# Fitting a nanobody to a DUF371 protein from Geoglobus

A binder pays for every charged group it buries, because that group gives up water and needs a new partner. This site, on a DUF371 domain-containing protein from Geoglobus, posed the problem in a small space: lysines, glutamates and an arginine shared a few strands with two isoleucines, beside a proline-containing loop.

Target sequence: MMSGTVTDEIHAKGHENITARHRTTLEVTKDAEITPRGDCIVGVRADKSVKDLNEEIKRRIREGAELKISLILPDYGKKITFHAAGSEKLELTHPTDVVIRKSDYTCPRTLGIHSEIASADIDREFADLLRDRKTTVILRIEV

Starting nanobody: EVQLVESGGGLVQAGGSLRLSCVASGITVSKHIMAWYRQPPGNERDWVATIIGDVKYYADSVKGRFTVSRDNAKNTLYLQMNSLEPEDTATYYCWDLDTDIWGQGTLVTVSS

Predicted starting complex, target first:
Amino acid sequence: MMSGTVTDEIHAKGHENITARHRTTLEVTKDAEITPRGDCIVGVRADKSVKDLNEEIKRRIREGAELKISLILPDYGKKITFHAAGSEKLELTHPTDVVIRKSDYTCPRTLGIHSEIASADIDREFADLLRDRKTTVILRIEV
Amino acid sequence: EVQLVESGGGLVQAGGSLRLSCVASGITVSKHIMAWYRQPPGNERDWVATIIGDVKYYADSVKGRFTVSRDNAKNTLYLQMNSLEPEDTATYYCWDLDTDIWGQGTLVTVSS
């Protein structure tokens, strides 16, 4: 029997090629280098992927729990908070990537579906701060 | 009810030191992302420092002079300010990033 909110965090960095212009997805990756074509990516050099998340969180997500997701820039004291849905179809097995989708499409990278936002919805001032390799980017997940 | 109360501000000469306190109720400070901001007279609020767990982040203008910390037993966030400069004059606020609650602020005036 589980009660109370469970939290996990993914710690990543900015990158000069982050554009945050994808209309339906938002992504954080362990990959160190990206090109501007990766327009869903909002963080690189992540310390975790969907595979690495806390097992209790993964269990709740697979049970269809609502995810409260925060994208946090501690170097600037800024955050964006939004929601997505879990699903029993989510594998949470990909070794490098975390993807959050507005649609209900699932794949091994998918953390959540029916997201309130995608990368293009991020405030442009916030998105500009992501274009620095020194910027710390934290993806916090609460279920 | 979440409440943050800052104290420790005052008038200090350039080169001096002050320690600000932010006493929290309704939250556990160690479990939240906490930050200090300051608002110079007639200007917008500027970020000063953030603490997440044991990791600390600082604005470039205060690095090496200011230290953020907390005392979990007292549920209190601190800002140690050393080598104060007139440009540090501002109202200082603590902020709980997780609840988006601000304190009322404490005024620091640094005279030359």

The structures and effects described here are a structural model's predictions, plausible but never checked by experiment. Numbering runs sequentially along each chain rather than following an antibody scheme.

In the starting complex, the nanobody gathered around the target loop from Pro74 to Gly77. Its framework Trp47 lay against target Asp75, Tyr76 and Gly77, while its Tyr37 hydrogen-bonded to the Gly77 backbone. CDR2 covered target Pro74, and CDR1 and CDR3 reached the strands. Each design below mutated the best nanobody so far, the incumbent, and was compared with it.

## Design 1: p.Tyr57Arg/p.Trp95His

Tyr57, in CDR2, rested on target Pro74, Asp75 and Thr136, while Trp95, in CDR3, only grazed target Gly77. The pair of mutations was expected to reduce affinity. No reliable binding pose emerged, so the new contacts were unknown. Arginine might have paired with Asp75, but it lacks the ring that can lie against a proline.

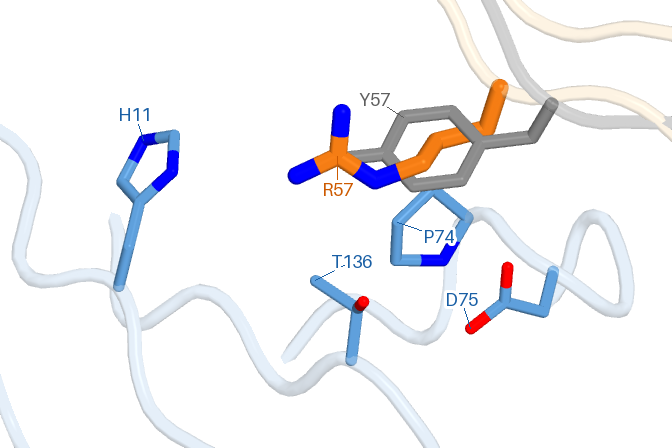
The p.Tyr57Arg site near target Pro74, Asp75 and Thr136, with the old side chain gray, the new one orange and target residues blue. Dashes in these pictures mark polar contacts in a single prediction; a bond that most other predictions lack is treated as absent in the text.

## Design 2: p.Thr50Tyr/p.Leu97Gln/p.Asp98Trp

Thr50, in CDR2, touched target Pro74 and hydrogen-bonded to its backbone. In CDR3, Leu97 packed against target Ile72 and Lys79, with a backbone hydrogen bond to the latter, and Asp98 formed a salt bridge with target Arg140. A large loss of affinity was predicted. The model could not place this variant with confidence; two bulky rings may have crowded the interface.

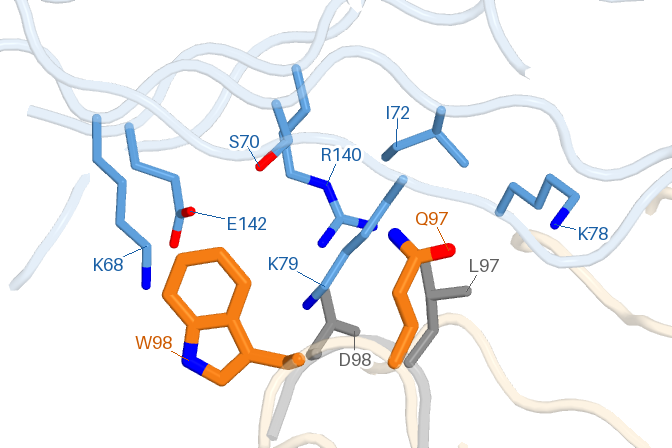
Mutations p.Leu97Gln/p.Asp98Trp overlaid on the incumbent's pose, near target Ile72, Lys79 and Arg140.

## Design 3: p.Ile52Pro/p.Tyr57Met

Both original CDR2 residues leaned on target Pro74. Replacing them was expected to reduce affinity, and the pose became uncertain. Proline restricts the backbone and methionine is more flexible than a ring, so either could have unsettled the cover over Pro74.

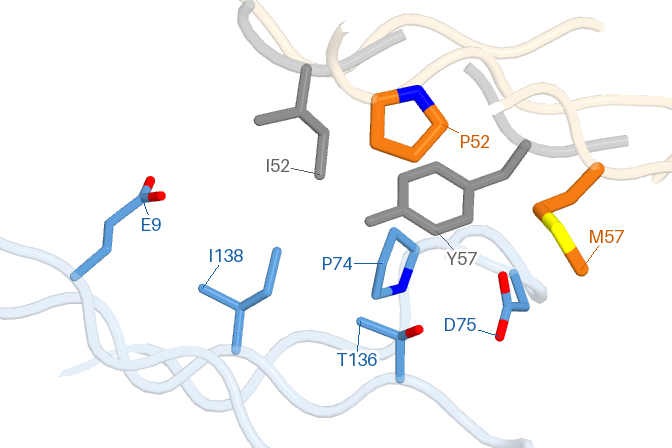
Mutations p.Tyr57Met/p.Ile52Pro beside target Pro74, Asp75, Thr136 and Ile138.

## Design 4: p.Ile52Arg/p.Tyr57Ile/p.Leu97Met

Ile52 and Tyr57 shared target Pro74, and Leu97 sat against target Ile72 and Lys79. Predicted affinity fell sharply, with no dependable pose. A charge at a nonpolar contact and the missing ring were plausible causes, though methionine's part could not be separated from theirs.

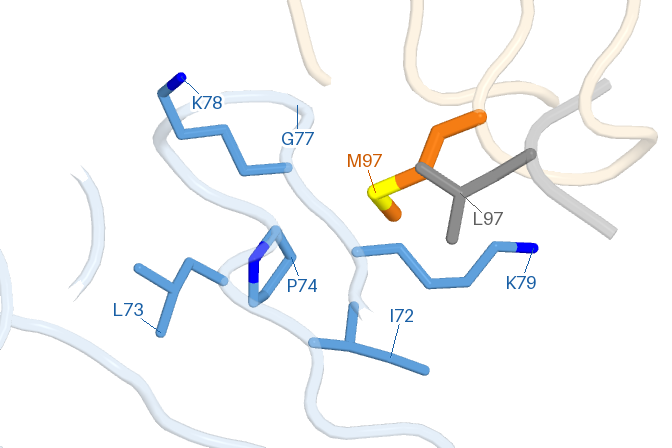
Mutation p.Leu97Met among target Ile72, Gly77 and Lys79.

## Design 5: p.Tyr57Phe/p.Leu97Phe/p.Asp98Ser

These mutations removed the hydroxyl from the ring on target Pro74, enlarged the residue beside target Ile72 and took away the salt-bridge partner of target Arg140. Together they were expected to reduce affinity greatly. The complex was too uncertain to show which mattered, although a rigid ring at 97 may have fitted poorly.

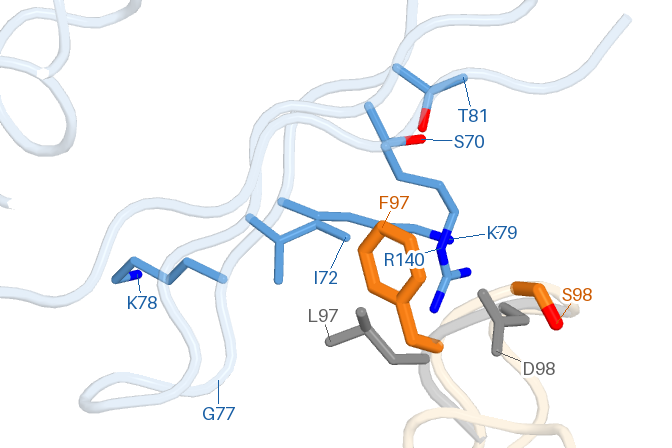
Mutations p.Leu97Phe/p.Asp98Ser superimposed on the incumbent's pose, with target Ile72, Lys79 and Arg140.

## Design 6: p.Ile33Ala/p.Tyr57Gln

Ile33, in CDR1, packed against target Arg140, and Tyr57 against the target loop. The model anticipated much weaker binding and settled on no clear arrangement. Both replacements offered less nonpolar surface, which probably cost packing.

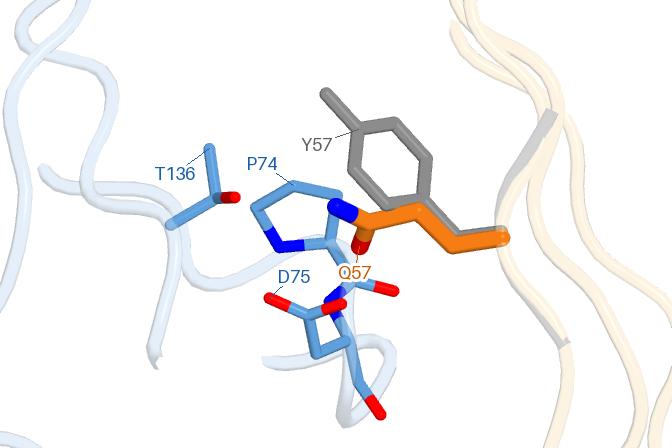
Mutation p.Tyr57Gln laid over the incumbent's pose, near target Pro74, Asp75 and Thr136.

## Design 7: p.Ile33Leu/p.Tyr57His/p.Asp98Glu

Ile33 and Asp98 both met target Arg140, while Tyr57 covered target Pro74. Each replacement kept something of the original: greasiness, a ring or a negative charge. Even so, a steep drop in affinity was expected. No trustworthy pose remained, hinting that shape mattered as well as chemical class.

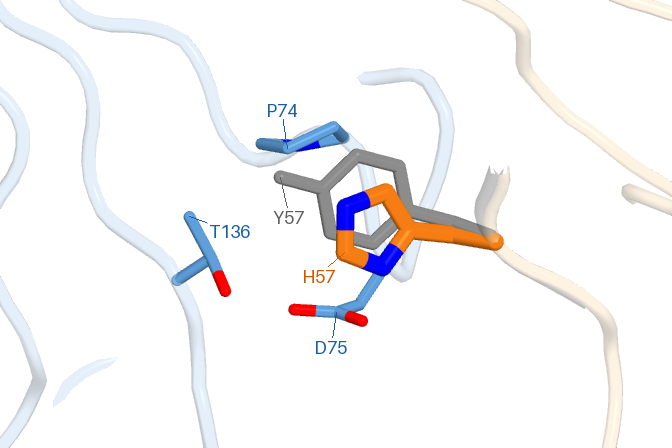
Mutation p.Tyr57His in an overlay on the incumbent's pose, beside target Pro74, Asp75 and Thr136.

## Design 8: p.Tyr57Arg/p.Leu97Ala/p.Asp98Phe

The original residues contacted the target's Pro74 loop, its Ile72 and Lys79, and its Arg140, respectively. This combination was expected to reduce affinity. Its contacts could not be read reliably, but alanine presumably filled less of the space beside Ile72 than leucine had.

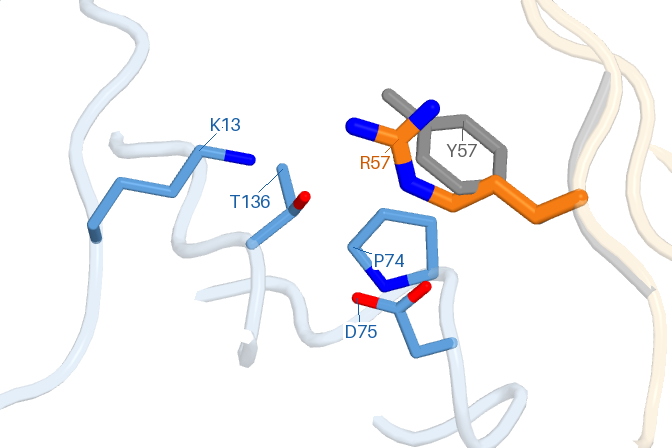
Mutation p.Tyr57Arg mapped onto the incumbent's pose, with target Lys13, Pro74, Asp75 and Thr136.

## Design 9: p.Thr50Tyr/p.Tyr57Val/p.Trp95Asn

Thr50 and Tyr57 held target Pro74, and Trp95 brushed target Gly77. Computed affinity declined, and the nanobody lacked a convincing position. Tyrosine at 50 probably could not reproduce threonine's short reach to the target backbone, nor valine the breadth of the ring at 57.

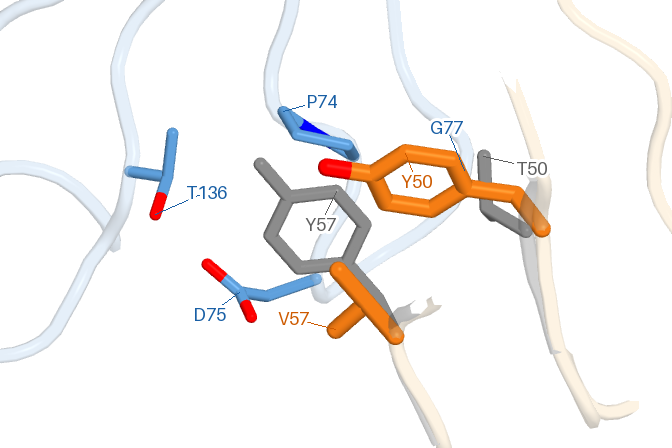
Mutations p.Thr50Tyr/p.Tyr57Val overlaid on the incumbent's pose, around target Pro74, Asp75 and Gly77.

## Design 10: p.Ile33Lys/p.Tyr57Leu

Ile33 lay against target Arg140, and Tyr57 against target Pro74, Asp75 and Thr136. Weaker binding was predicted, again without a secure pose. Lysine may have been repelled by the arginine, though the loss of Tyr57 could also explain the result.

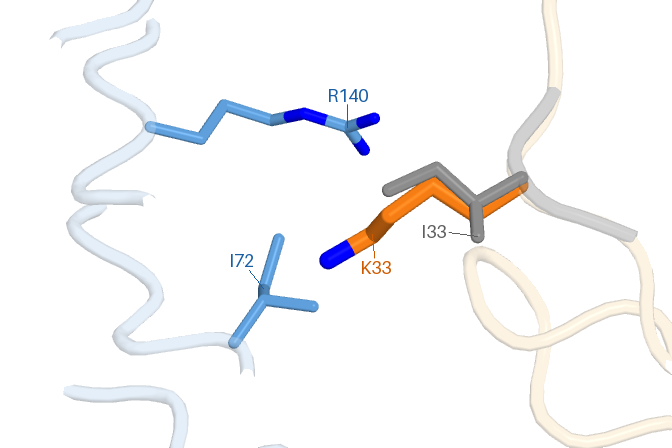
Mutation p.Ile33Lys superimposed on the incumbent's pose, near target Ile72 and Arg140.

## Design 11: p.Ile52Val/p.Leu97Met/p.Thr99Gln

Ile52 touched target Pro74, Leu97 touched target Ile72 and Lys79, and Thr99, in CDR3, had no consistent partner. These mutations were expected to enhance affinity greatly, and the design became the incumbent.

Val52 kept Pro74 and also reached target Ile138. Met97 packed against target Gly77 instead, preserving the backbone hydrogen bond to Lys79, while Gln99 skimmed target Glu142. The nanobody's Asp98 added packing against target Arg140, and its Ile33 now sat on target Ile72 and Ile138. A smaller residue at 52 and a more flexible one at 97 may have let the surfaces settle together, but no mutation could be credited alone.

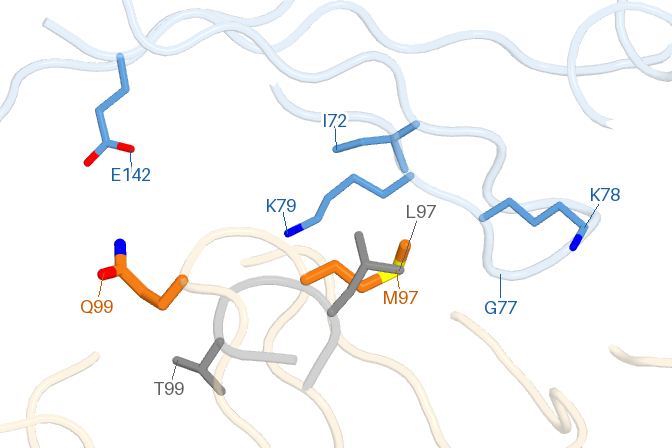
Mutations p.Leu97Met/p.Thr99Gln with target Ile72, Gly77, Lys79 and Glu142.

## Design 12: p.Lys31Glu/p.Met97Leu/p.Gln99Thr

Lys31, in CDR1, had no steady partner; Met97 lay on target Gly77, and Gln99 barely reached target Glu142. Reversing the charge at 31 while restoring the two CDR3 residues was expected to reduce affinity substantially.

Leu97 returned to target Ile72 and Lys79, Glu31 and Thr99 made no lasting contacts, and Asp98 lost its packing against target Arg140. This suggested that Met97, Gln99 or both had contributed to the previous gain, although the charge reversal clouded the comparison.

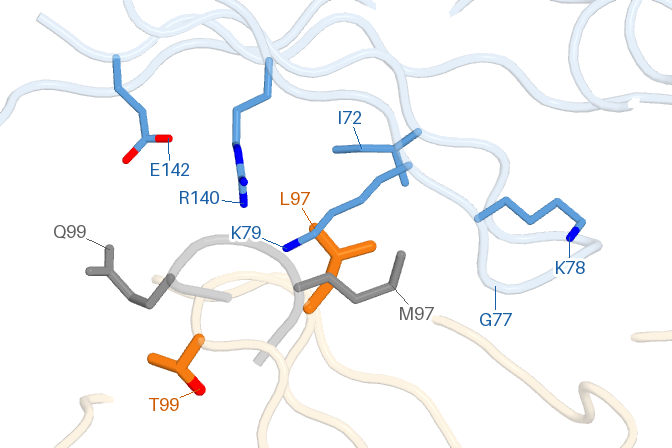
Mutations p.Met97Leu/p.Gln99Thr near target Ile72, Gly77, Lys79 and Glu142.

## Design 13: p.Ile33Tyr/p.Tyr57His/p.Asp98Tyr

In the incumbent, Ile33 packed on target Ile72 and Ile138, and Tyr57 on target Pro74 and Asp75. Asp98 paired with target Arg140 but lay close to the like-charged target Glu9. Modelled affinity dropped steeply, and no firm pose was found. The two new tyrosines may have been too large for their places on the strands.

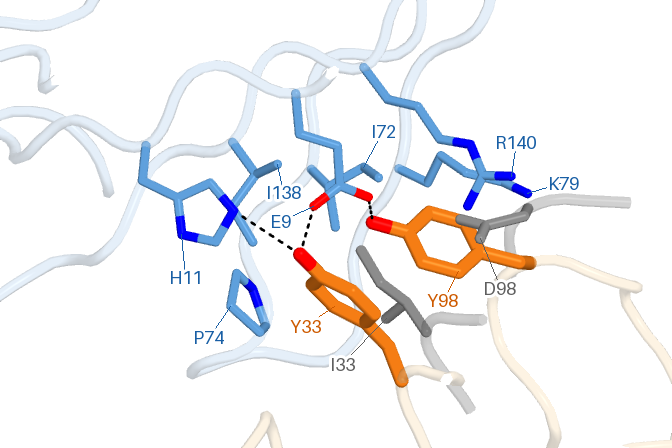
Mutations p.Asp98Tyr/p.Ile33Tyr among target Glu9, Ile72, Ile138 and Arg140.

## Design 14: p.Ile33Phe/p.Tyr57Phe/p.Met97Ser

Ile33 met the two target isoleucines, Tyr57 met target Pro74 and Asp75, and Met97 met target Gly77. The trio was expected to reduce affinity severely. With the pose unresolved, crowding at 33, the missing hydroxyl at 57 and lost packing at 97 all remained possible causes.

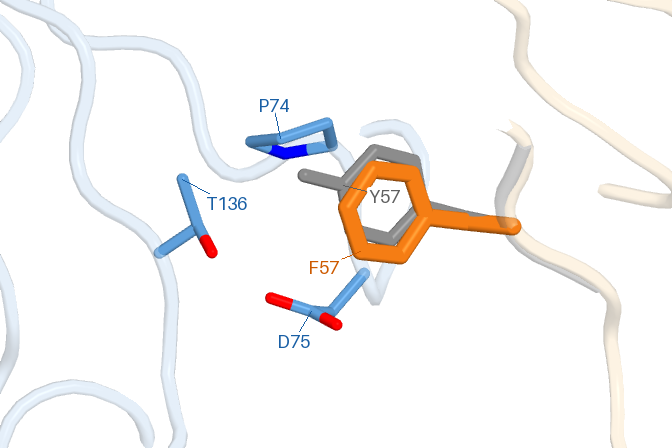
Mutation p.Tyr57Phe laid onto the incumbent's pose, beside target Pro74, Asp75 and Thr136.

## Design 15: p.Thr50Ala/p.Tyr57Trp

Both original residues contacted target Pro74, with Thr50 also bonding to its backbone. The prediction was for far weaker binding, and the placement was unreliable. Alanine has no hydroxyl for that bond, and a larger ring at 57 apparently did not compensate.

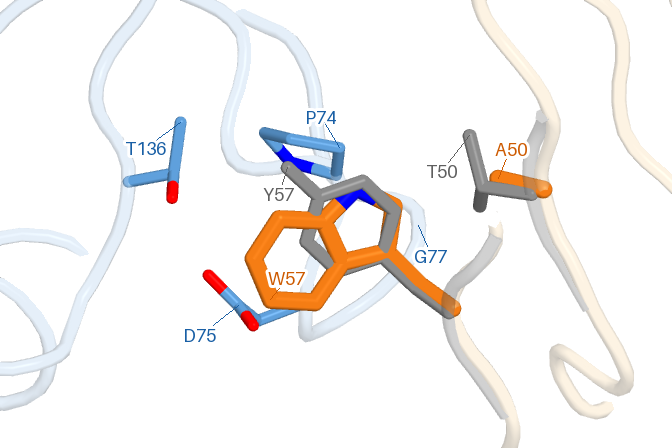
Mutations p.Tyr57Trp/p.Thr50Ala overlaid on the incumbent's pose, with target Pro74, Asp75 and Gly77.

## Design 16: p.Ile33Val/p.Tyr57Thr/p.Gln99Ser

All three side chains were shortened: Ile33 on target Ile72 and Ile138, Tyr57 on the target loop, and Gln99 at the edge of target Glu142. A major reduction in affinity was expected. No well-defined complex emerged, perhaps because the smaller residues left gaps.

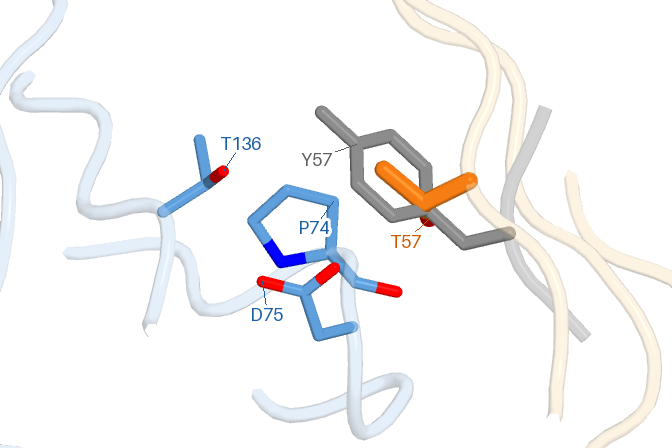
Mutation p.Tyr57Thr next to target Pro74, Asp75 and Thr136.

## Design 17: p.Thr28Ile/p.Asp98Ser/p.Gln99Asn

Thr28, in CDR1, had no regular partner, Asp98 sat near both target Arg140 and Glu9, and Gln99 grazed target Glu142. The set was expected to enhance affinity, making this the new incumbent.

Ser98 still packed against Arg140, Asn99 lightly touched target Lys79 and Arg140, and Ile28 made no steady contact. Escaping repulsion from Glu9 may have outweighed the lost salt bridge. Serine had also appeared at 98 in design 5, so any benefit depended on the other residues present.

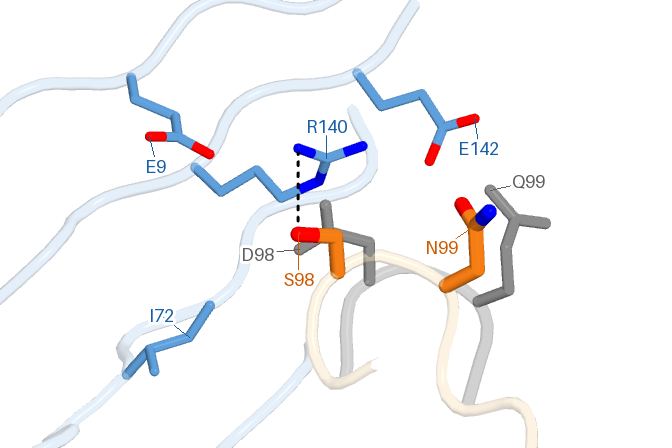
Mutations p.Asp98Ser/p.Gln99Asn near target Glu9, Arg140 and Glu142.

## Design 18: p.Trp95Thr/p.Asn99Gln

Trp95 only brushed target Gly77 and Lys79, and Asn99 made glancing contact with target Lys79 and Arg140. An increase in affinity was expected, and both mutations were kept.

Thr95 had no steady partner, but Gln99 gained a backbone hydrogen bond to target Lys79, against which Met97 now packed. Ser98 exchanged its packing on target Arg140 for a backbone hydrogen bond to target Lys68, and the nanobody's Lys31 made another to Arg140. Since Gln99 had lacked its bond in design 11, removing the bulky tryptophan may have helped CDR3 shift, though this was not tested alone.

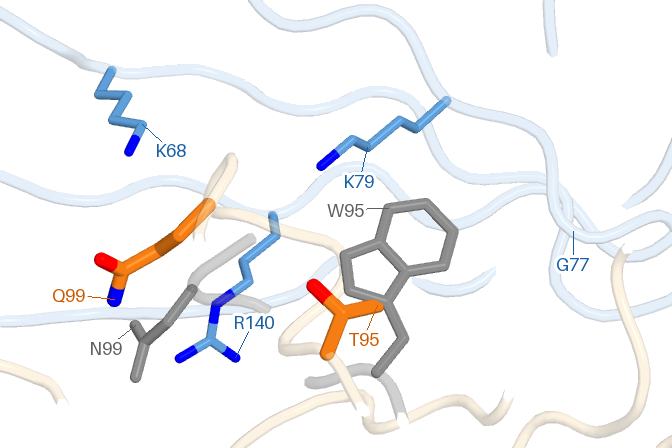
Mutations p.Asn99Gln/p.Trp95Thr with target Lys68, Gly77, Lys79 and Arg140.

## What this target wants from a binder

Design 18 was the best overall, with a confidently modelled interface and an expected affinity far above the starting nanobody's. It carried p.Thr28Ile/p.Ile52Val/p.Trp95Thr/p.Leu97Met/p.Asp98Ser/p.Thr99Gln.

Final nanobody: EVQLVESGGGLVQAGGSLRLSCVASGIIVSKHIMAWYRQPPGNERDWVATIVGDVKYYADSVKGRFTVSRDNAKNTLYLQMNSLEPEDTATYYCTDMSQDIWGQGTLVTVSS

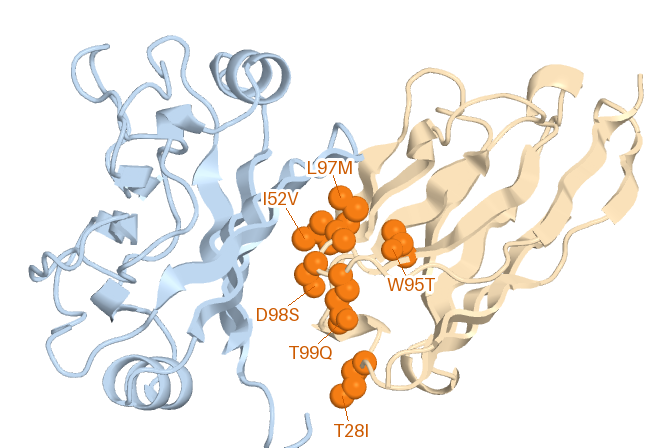
The final complex, with the target pale blue, the nanobody pale orange and side chains that differ from the start as orange spheres.

At the target's Pro74 loop, the predictions favored keeping the nanobody's small, hydrogen-bonding Thr50 and aromatic Tyr57, alongside the never-mutated Tyr37 and Trp47. Every design that lost a reliable pose had changed Thr50 or Tyr57, though always with other mutations.

Over target Ile72, Pro74 and Ile138, they favored modest aliphatic side chains: the nanobody's Ile33 and Val52, with flexible Met97 spanning target Ile72, Gly77 and Lys79.

On the charged strands, they favored neutral polar residues and backbone hydrogen bonds. The nanobody's Ser98 bonded to target Lys68 and Glu142, its Met97 and Gln99 to target Lys79, and its Lys31 to target Arg140, against which its His32 packed. Small Thr95 may have made room for this arrangement, while Ile28 had no evident role.

The combinations to avoid, by these predictions, replaced Thr50 or Tyr57, put rings at 33, 97 or 98, or placed positive charges at 33 or 52. An acid at 98 was dispensable, probably because its salt bridge to target Arg140 came with target Glu9 close by.